User: The target is the toxin YoeB from Candidatus Roizmanbacteria, and the binder is a 75-residue minibinder.
Target sequence: MSKIVIDYSPKFIRERKKFVKKNRERFETYGKTVKLFIQNPYHPGLNLEKLEKSLYWSIRLNESDRIFFIWTSSISVLFVDIGEHDKYKKY
Starting binder sequence: NVLNYDINSEIDEEETEEELEEVIKKAKKILKKYQETGDSKKAMKKLEKLMKKAMKEGKLSQYLIAMDFYFYIIQ
Everything here is computed, not measured: the structures are models, and the outcomes are a model's predictions of binding. Each mutant changes the running best, the design with the strongest predicted binding so far, which here is the starting design. First, F71Y. F71 sits on the binder's helix 3 and packs against the target's G31, V34, K35 and I38. Does F71Y strengthen the predicted binding of the binder to the target?

Expert: No, predicted binding gets weaker, so F71 stays. In the model, Y71 still packs against the target's V34, K35 and I38, and its side chain hydrogen-bonds to the backbone of G31. The likely problem is polarity: the ring now carries a hydroxyl into a largely greasy contact, and the new hydrogen bond doesn't seem to repay that.

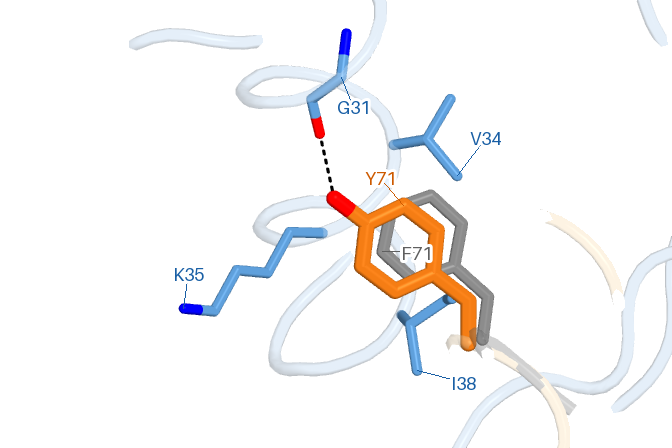
F71Y on the binder, with the old side chain in gray, the new one in orange and the target's G31, V34, K35 and I38 in blue. These views use one predicted model apiece and draw its polar contacts as dashes; the description keeps to bonds found in a majority of the models.

User: Next, L60Y, also on helix 3. L60 packs against the target's K17, V20, K21 and F27, touching V20, F27 and the carbon-rich stems of the two lysines. Is the L60Y variant predicted to strengthen or weaken binding to the target?

Expert: Predicted to weaken it, and by a large margin. L60 stays. The model can't place the mutant reliably against the target, so there are no new contacts to interpret. A reasonable inference is that tyrosine is too bulky for a spot that leucine fills.

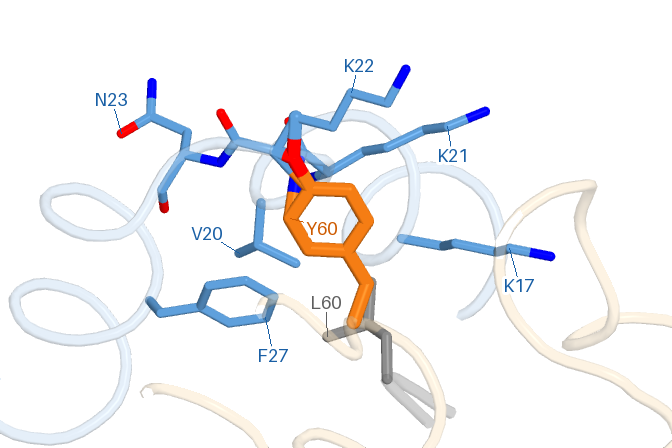
L60Y on the binder, with the target's K17, V20, K21, K22, N23 and F27.

User: Now the loop near the binder's N-terminus. I7 packs against the target's K22, N23 and F27. I7V trims that side chain by one carbon and keeps it greasy. Would I7V be a step backward for this binder?

Expert: No, it is predicted to be a step forward, and a clear one. I7V is carried forward, and the running best now has V7. The contacts don't explain the gain: in this model, V7 has no lasting contact with the target at all. Perhaps the smaller side chain simply sits more easily in the loop, but that is a guess.

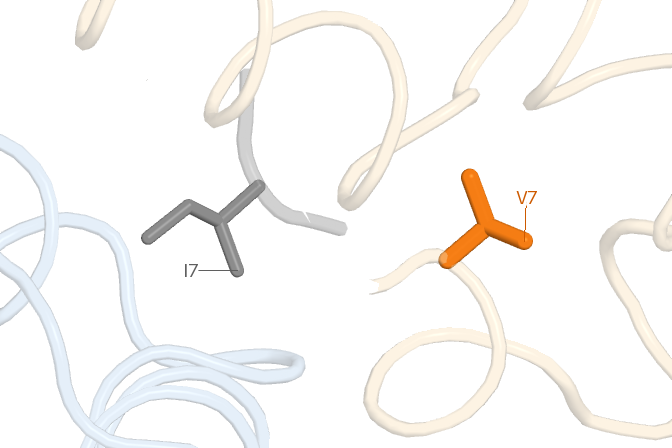
I7V, with the old binder laid onto the new pose; no target residue is close enough to be drawn.

User: On helix 1, K28 has no steady contact with the target in the running best. K28R keeps the positive charge and changes the group that carries it. True or false: the K28R variant is predicted to bind the target less tightly than the running best does.

Expert: False; predicted binding is roughly equal. With no gain to bank, K28 stays. R28 doesn't find a steady partner on the target either. Swapping one positively charged side chain for another where neither touches the target would be expected to matter little.

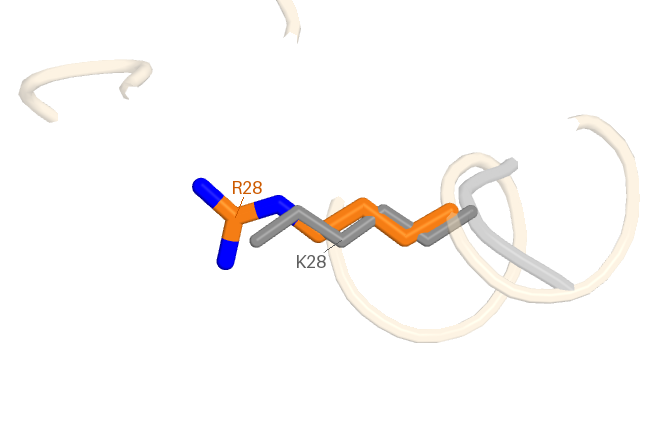
K28R on helix 1 of the binder; no target residue is close enough to be drawn.

User: Back to F71, which still packs against the target's G31, V34, K35 and I38. F71K replaces the aromatic ring with a long, positively charged chain. Does F71K strengthen the predicted binding of the binder to the target?

Expert: No, predicted binding gets much weaker, and F71 stays. The modelled complex is no longer dependable, so K71 can't be credited with any particular contact. The likely reason is charge: lysine gives up the greasy ring and brings a positive charge close to the target's own K35.

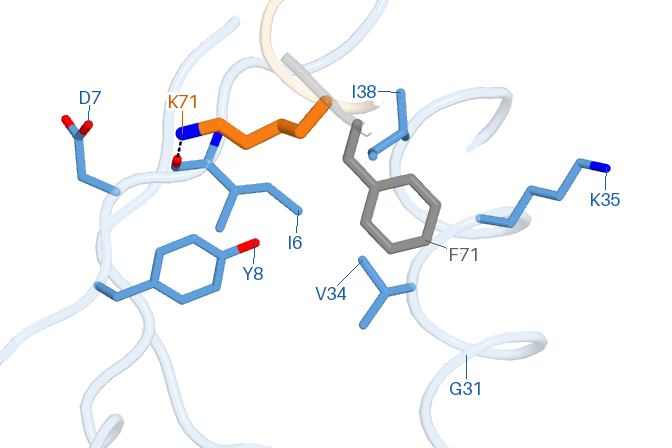
F71K on the binder, with the target's I6, D7, Y8, G31, V34, K35 and I38.

User: Then consider the opposite charge at the same place. F71E puts an acid near the target's K35, where a salt bridge is at least imaginable. Is the F71E variant predicted to strengthen or weaken binding to the target?

Expert: Predicted to weaken it, again by a large margin, so F71 remains. Here too the model gives no trustworthy placement, and no salt bridge to K35 can be claimed. Since lysine and glutamate both fail in prediction, the sign of the charge seems to matter less than the loss of a greasy aromatic side chain.

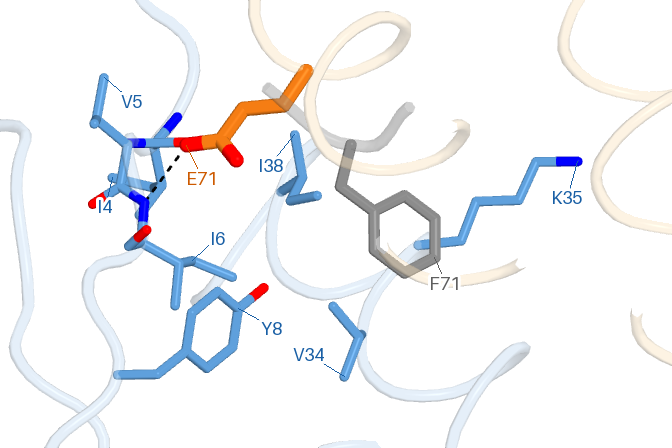
F71E on the binder, with the target's I4, V5, I6, Y8, V34, K35 and I38.

User: One turn of helix 3 after L60 comes L64, which packs against the target's R16. L64S makes this side chain small and polar. Would L64S be a step backward for this binder?

Expert: Yes, predicted binding worsens greatly, and L64 is kept. The model loses its firm picture of how the binder sits, so S64 has no contacts worth reading. Serine offers little greasy surface, which probably leaves this part of the helix without enough to press on the target.

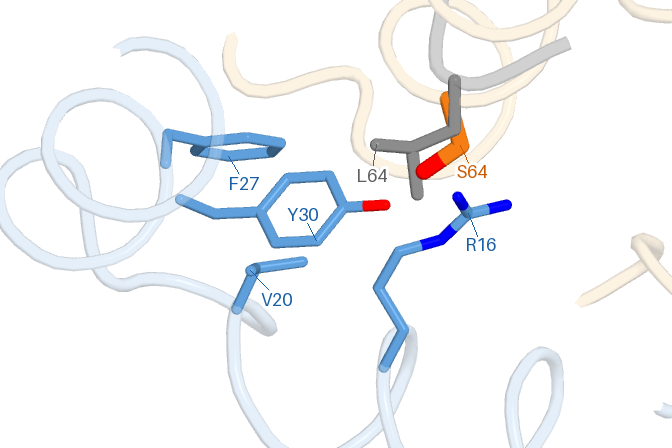
L64S on the binder, with the target's R16, V20, F27 and Y30.

User: M55 is on helix 2 and packs against the target's F27. M55F trades a flexible greasy side chain for a flat aromatic one. True or false: the M55F variant is predicted to bind the target less tightly than the running best does.

Expert: False; predicted binding is about equal. The mutation isn't carried forward, so M55 stays. F55 no longer holds a steady contact with F27, yet the prediction hardly moves. That suggests the contact from position 55 contributes little to predicted binding.

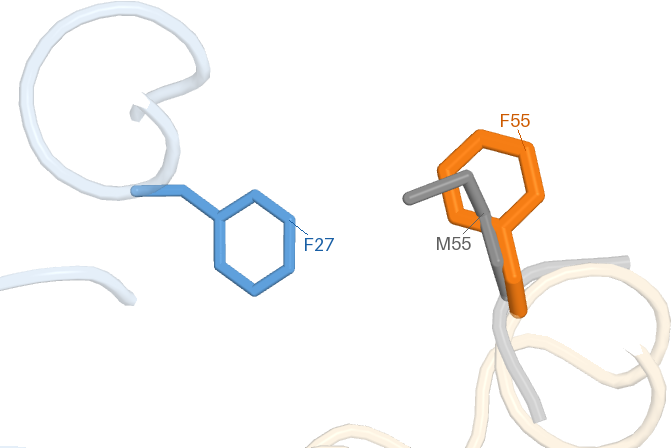
M55F on helix 2 of the binder, with the target's F27.

User: Returning to L60, with its contacts to the target's K17, V20, K21 and F27: L60V is greasy like leucine but shorter. Does L60V strengthen the predicted binding of the binder to the target?

Expert: No, predicted binding gets weaker, though the drop is smaller than with L60Y. L60 stays. V60 keeps K17 and F27 but loses V20 and K21. Elsewhere, the binder's L64 gains packing on F27, and its Q75 gains packing on V5. Those gains don't make up the difference, probably because the shorter side chain covers less of the target.

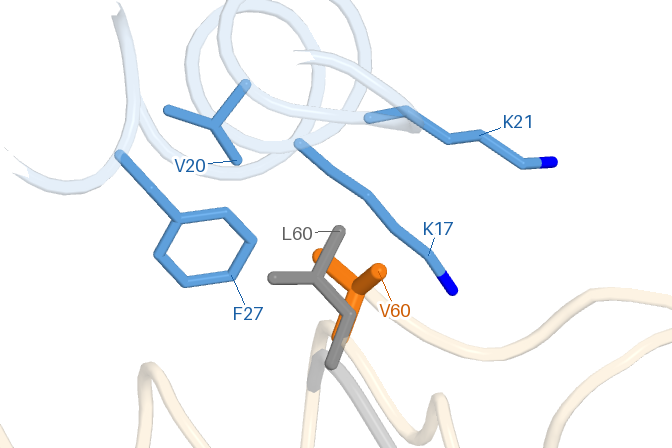
L60V on the binder, with the target's K17, V20, K21 and F27.

User: F71Y was first tried when position 7 was still isoleucine. With V7 now in place, F71 has the same target contacts: G31, V34, K35 and I38. Is the F71Y variant predicted to strengthen or weaken binding to the target in this background?

Expert: Predicted to weaken it, this time by a large margin, so F71 stays. Y71 packs only on K35 and I38, and there is no hydrogen bond to G31. The binder's Y72 gains packing on the target's V5, while its Y5 loses a hydrogen bond to R16. The added hydroxyl again looks like a poor match for a greasy contact.

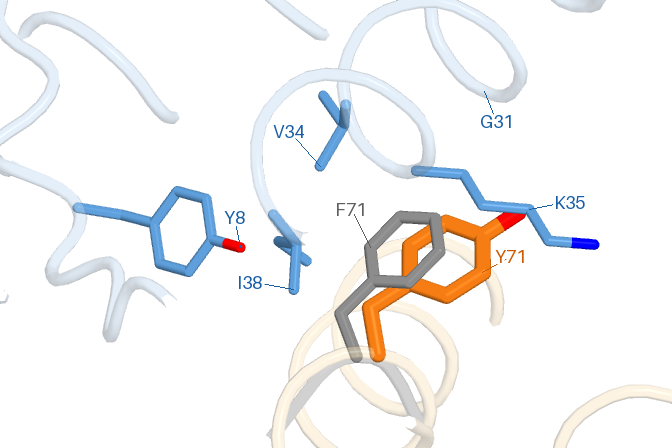
F71Y in the binder carrying V7, with the target's Y8, G31, V34, K35 and I38.

User: For L60 there is also L60I. Isoleucine has as many carbons as leucine but branches closer to the backbone. Leucine's contacts are still K17, V20, K21 and F27. Would L60I be a step backward for this binder?

Expert: Yes, predicted binding worsens, and L60 is kept. I60 still packs on K21 and F27 but loses K17 and V20. Size and greasiness are matched here, so the likely culprit is side-chain shape. Both V60 and I60 lose the contact with V20.

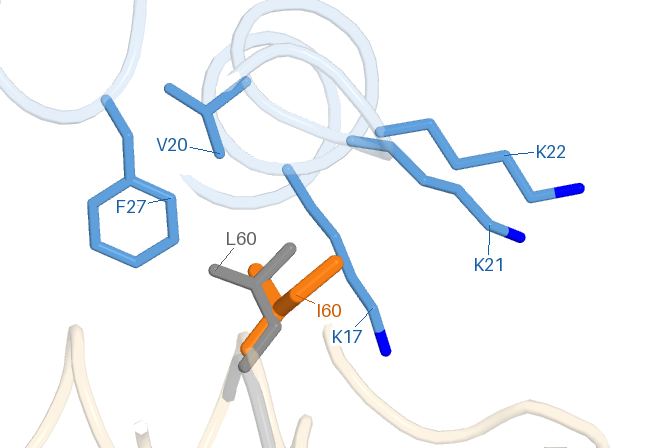
L60I on the binder, with the target's K17, V20, K21, K22 and F27.

User: The same swap can be made at L64, whose listed contact is the target's R16. True or false: the L64I variant is predicted to bind the target less tightly than the running best does.

Expert: True, it is predicted to bind much less tightly. L64 stays. The modelled interface is too uncertain to show what I64 touches. Isoleucine is as greasy as leucine, so polarity can't be the reason; the shape of the side chain may be, but the contacts can't confirm it.

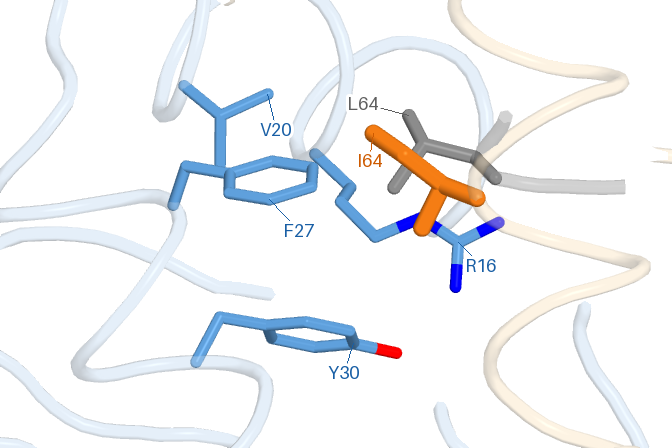
L64I on the binder, with the target's R16, V20, F27 and Y30.

User: D68, further along helix 3, forms a salt bridge with the target's R16, and also hydrogen-bonds to and packs on Y8. D68W replaces that acid with a large aromatic side chain. Does D68W strengthen the predicted binding of the binder to the target?

Expert: No, predicted binding gets far weaker, so D68 stays. The model has no settled position for W68. The plainest inference is that tryptophan has no negative charge with which to answer R16.

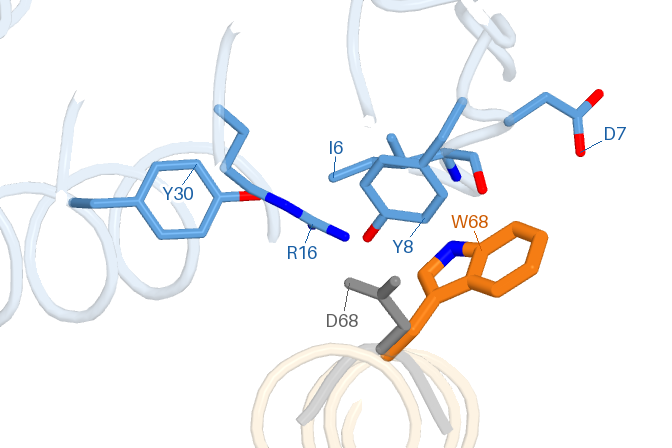
D68W, with the variant laid onto the earlier design's pose and the target's I6, D7, Y8, R16 and Y30.

User: I11 is in the N-terminal loop and has no steady contact with the target. I11K swaps a greasy side chain for a positively charged one. Is the I11K variant predicted to strengthen or weaken binding to the target?

Expert: Predicted to strengthen it, and by a large margin. I11K is carried forward, so the running best now has V7 and K11. K11 itself makes no steady contact with the target, but the pose shifts. The binder's L3 and Y5 gain backbone hydrogen bonds to R24, and L3 packs on F27. In exchange, N1 loses a backbone hydrogen bond to D7, and Y5 loses its packing on I13 and its hydrogen bond to R16. Lysine is more at home in water than isoleucine, which may help an exposed loop, but the contacts don't settle the cause.

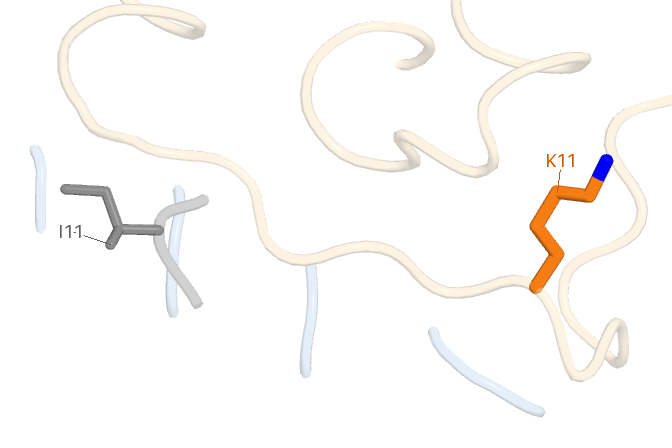
I11K, with the old binder laid onto the new pose; no target residue is close enough to be drawn.

User: In this new pose, V7 does touch the target: it pairs backbone to backbone with K22 and packs on N23, R24 and F27. V7Y puts a large aromatic side chain there. Would V7Y be a step backward for this binder?

Expert: Yes, predicted binding worsens greatly, and V7 stays. Y7 has no steady contact with the target, and the contacts that L3 and Y5 made with R24 and F27 disappear too. Tyrosine's bulk is the likely reason the loop no longer lies against the target in the same way.

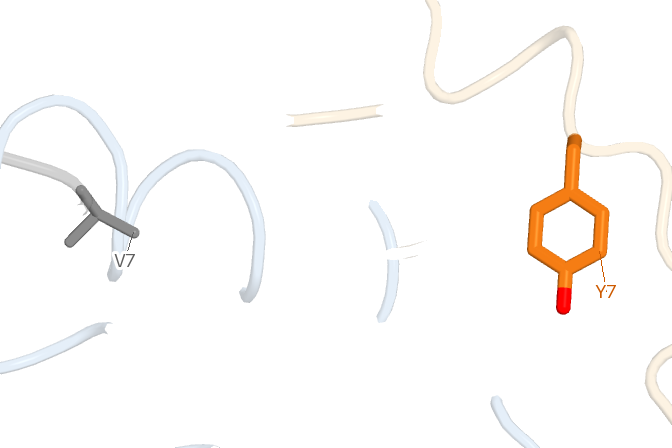
V7Y, with the old binder laid onto the new pose; no target residue is close enough to be drawn.

User: D68 now hydrogen-bonds to the target's Y8 and Y30, packs on Y30 and keeps its salt bridge with R16. D68I is greasy and uncharged. True or false: the D68I variant is predicted to bind the target less tightly than the running best does.

Expert: True, it is predicted to bind far less tightly, so D68 is kept. No reliable arrangement emerges for I68. As with tryptophan, the acid that pairs with R16 is gone, and isoleucine's side chain can't hydrogen-bond to the tyrosines either.

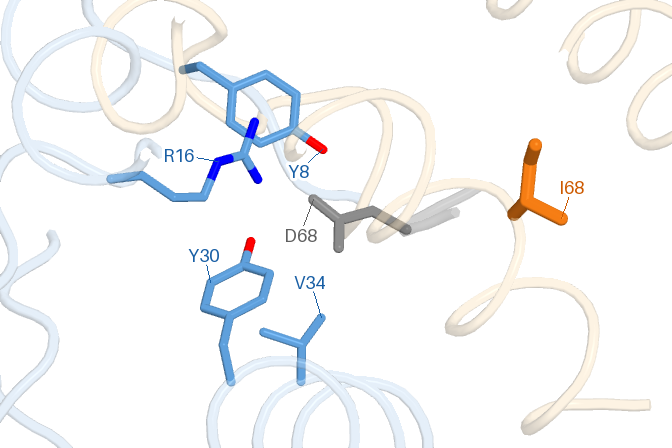
D68I, with the variant laid onto the earlier design's pose and the target's Y8, R16, Y30 and V34.

User: Q75 is the binder's last residue. Its backbone hydrogen-bonds to the target's K3, its side chain hydrogen-bonds to the backbone of K35, and it packs on K35 and Q39. Does Q75D strengthen the predicted binding of the binder to the target?

Expert: No, predicted binding stays about the same, and Q75 is retained. D75 makes only slight contact with K3 and Q39. Losing the glutamine's contacts costs little in prediction, so this end of the chain seems to be a minor contributor.

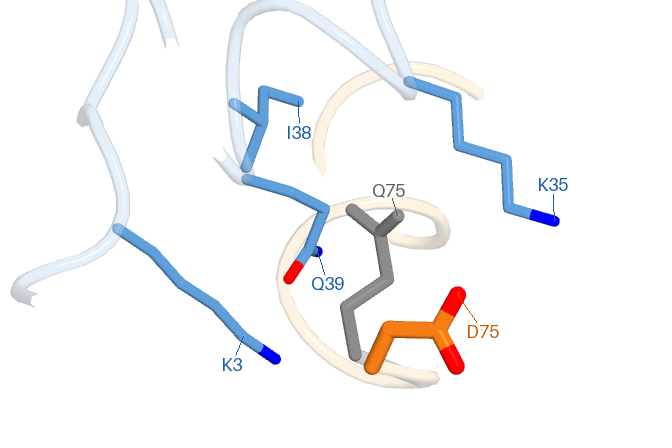
Q75D at the end of the binder, with the target's K3, K35, I38 and Q39.

User: That was the last mutant. Which design is the overall best?

Expert: The one carrying I7V/I11K, which is predicted to bind far better than the starting design, with a confidently modelled interface.
Final binder sequence: NVLNYDVNSEKDEEETEEELEEVIKKAKKILKKYQETGDSKKAMKKLEKLMKKAMKEGKLSQYLIAMDFYFYIIQ

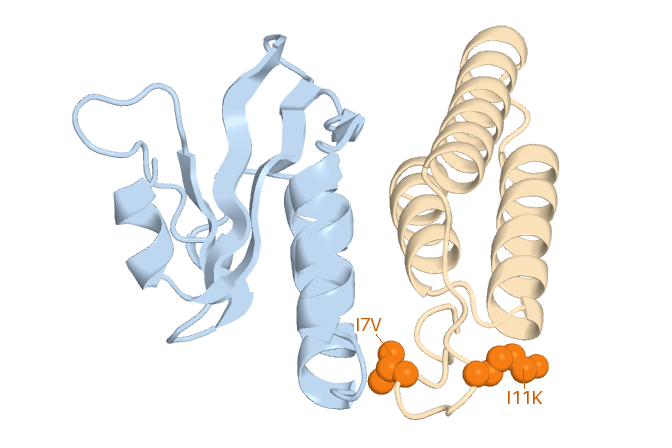
The whole final complex, with the target in pale blue, the binder in pale orange and the side chains that differ from the start as orange spheres.

User: So what does this target want from a binder?

Expert: The predictions favor a greasy helix face with one well-placed acid. On helix 3, leucine is favored at 60 and 64, near the target's K17, V20, F27 and Y30; even isoleucine is predicted to be worse at both. Position 71 favors phenylalanine over tyrosine, lysine or glutamate. Position 68 favors aspartate, which faces R16, Y8 and Y30; neither greasy replacement holds up.

In the N-terminal loop, position 7 favors a compact greasy side chain, with valine ahead of isoleucine and tyrosine far behind. Lysine is favored over isoleucine at 11, for reasons the contacts leave open. The binder's E10, D12 and E15 form modelled salt bridges with the target's K17, K21 and K22. Acids suit that basic patch, though no mutant tests them.

What to avoid, on these predictions, is charge at 71, bulk at 7 or 60, and loss of the acid at 68. Positions 28, 55 and 75 tolerate the single swaps tried there, so they look like less promising places to seek large gains.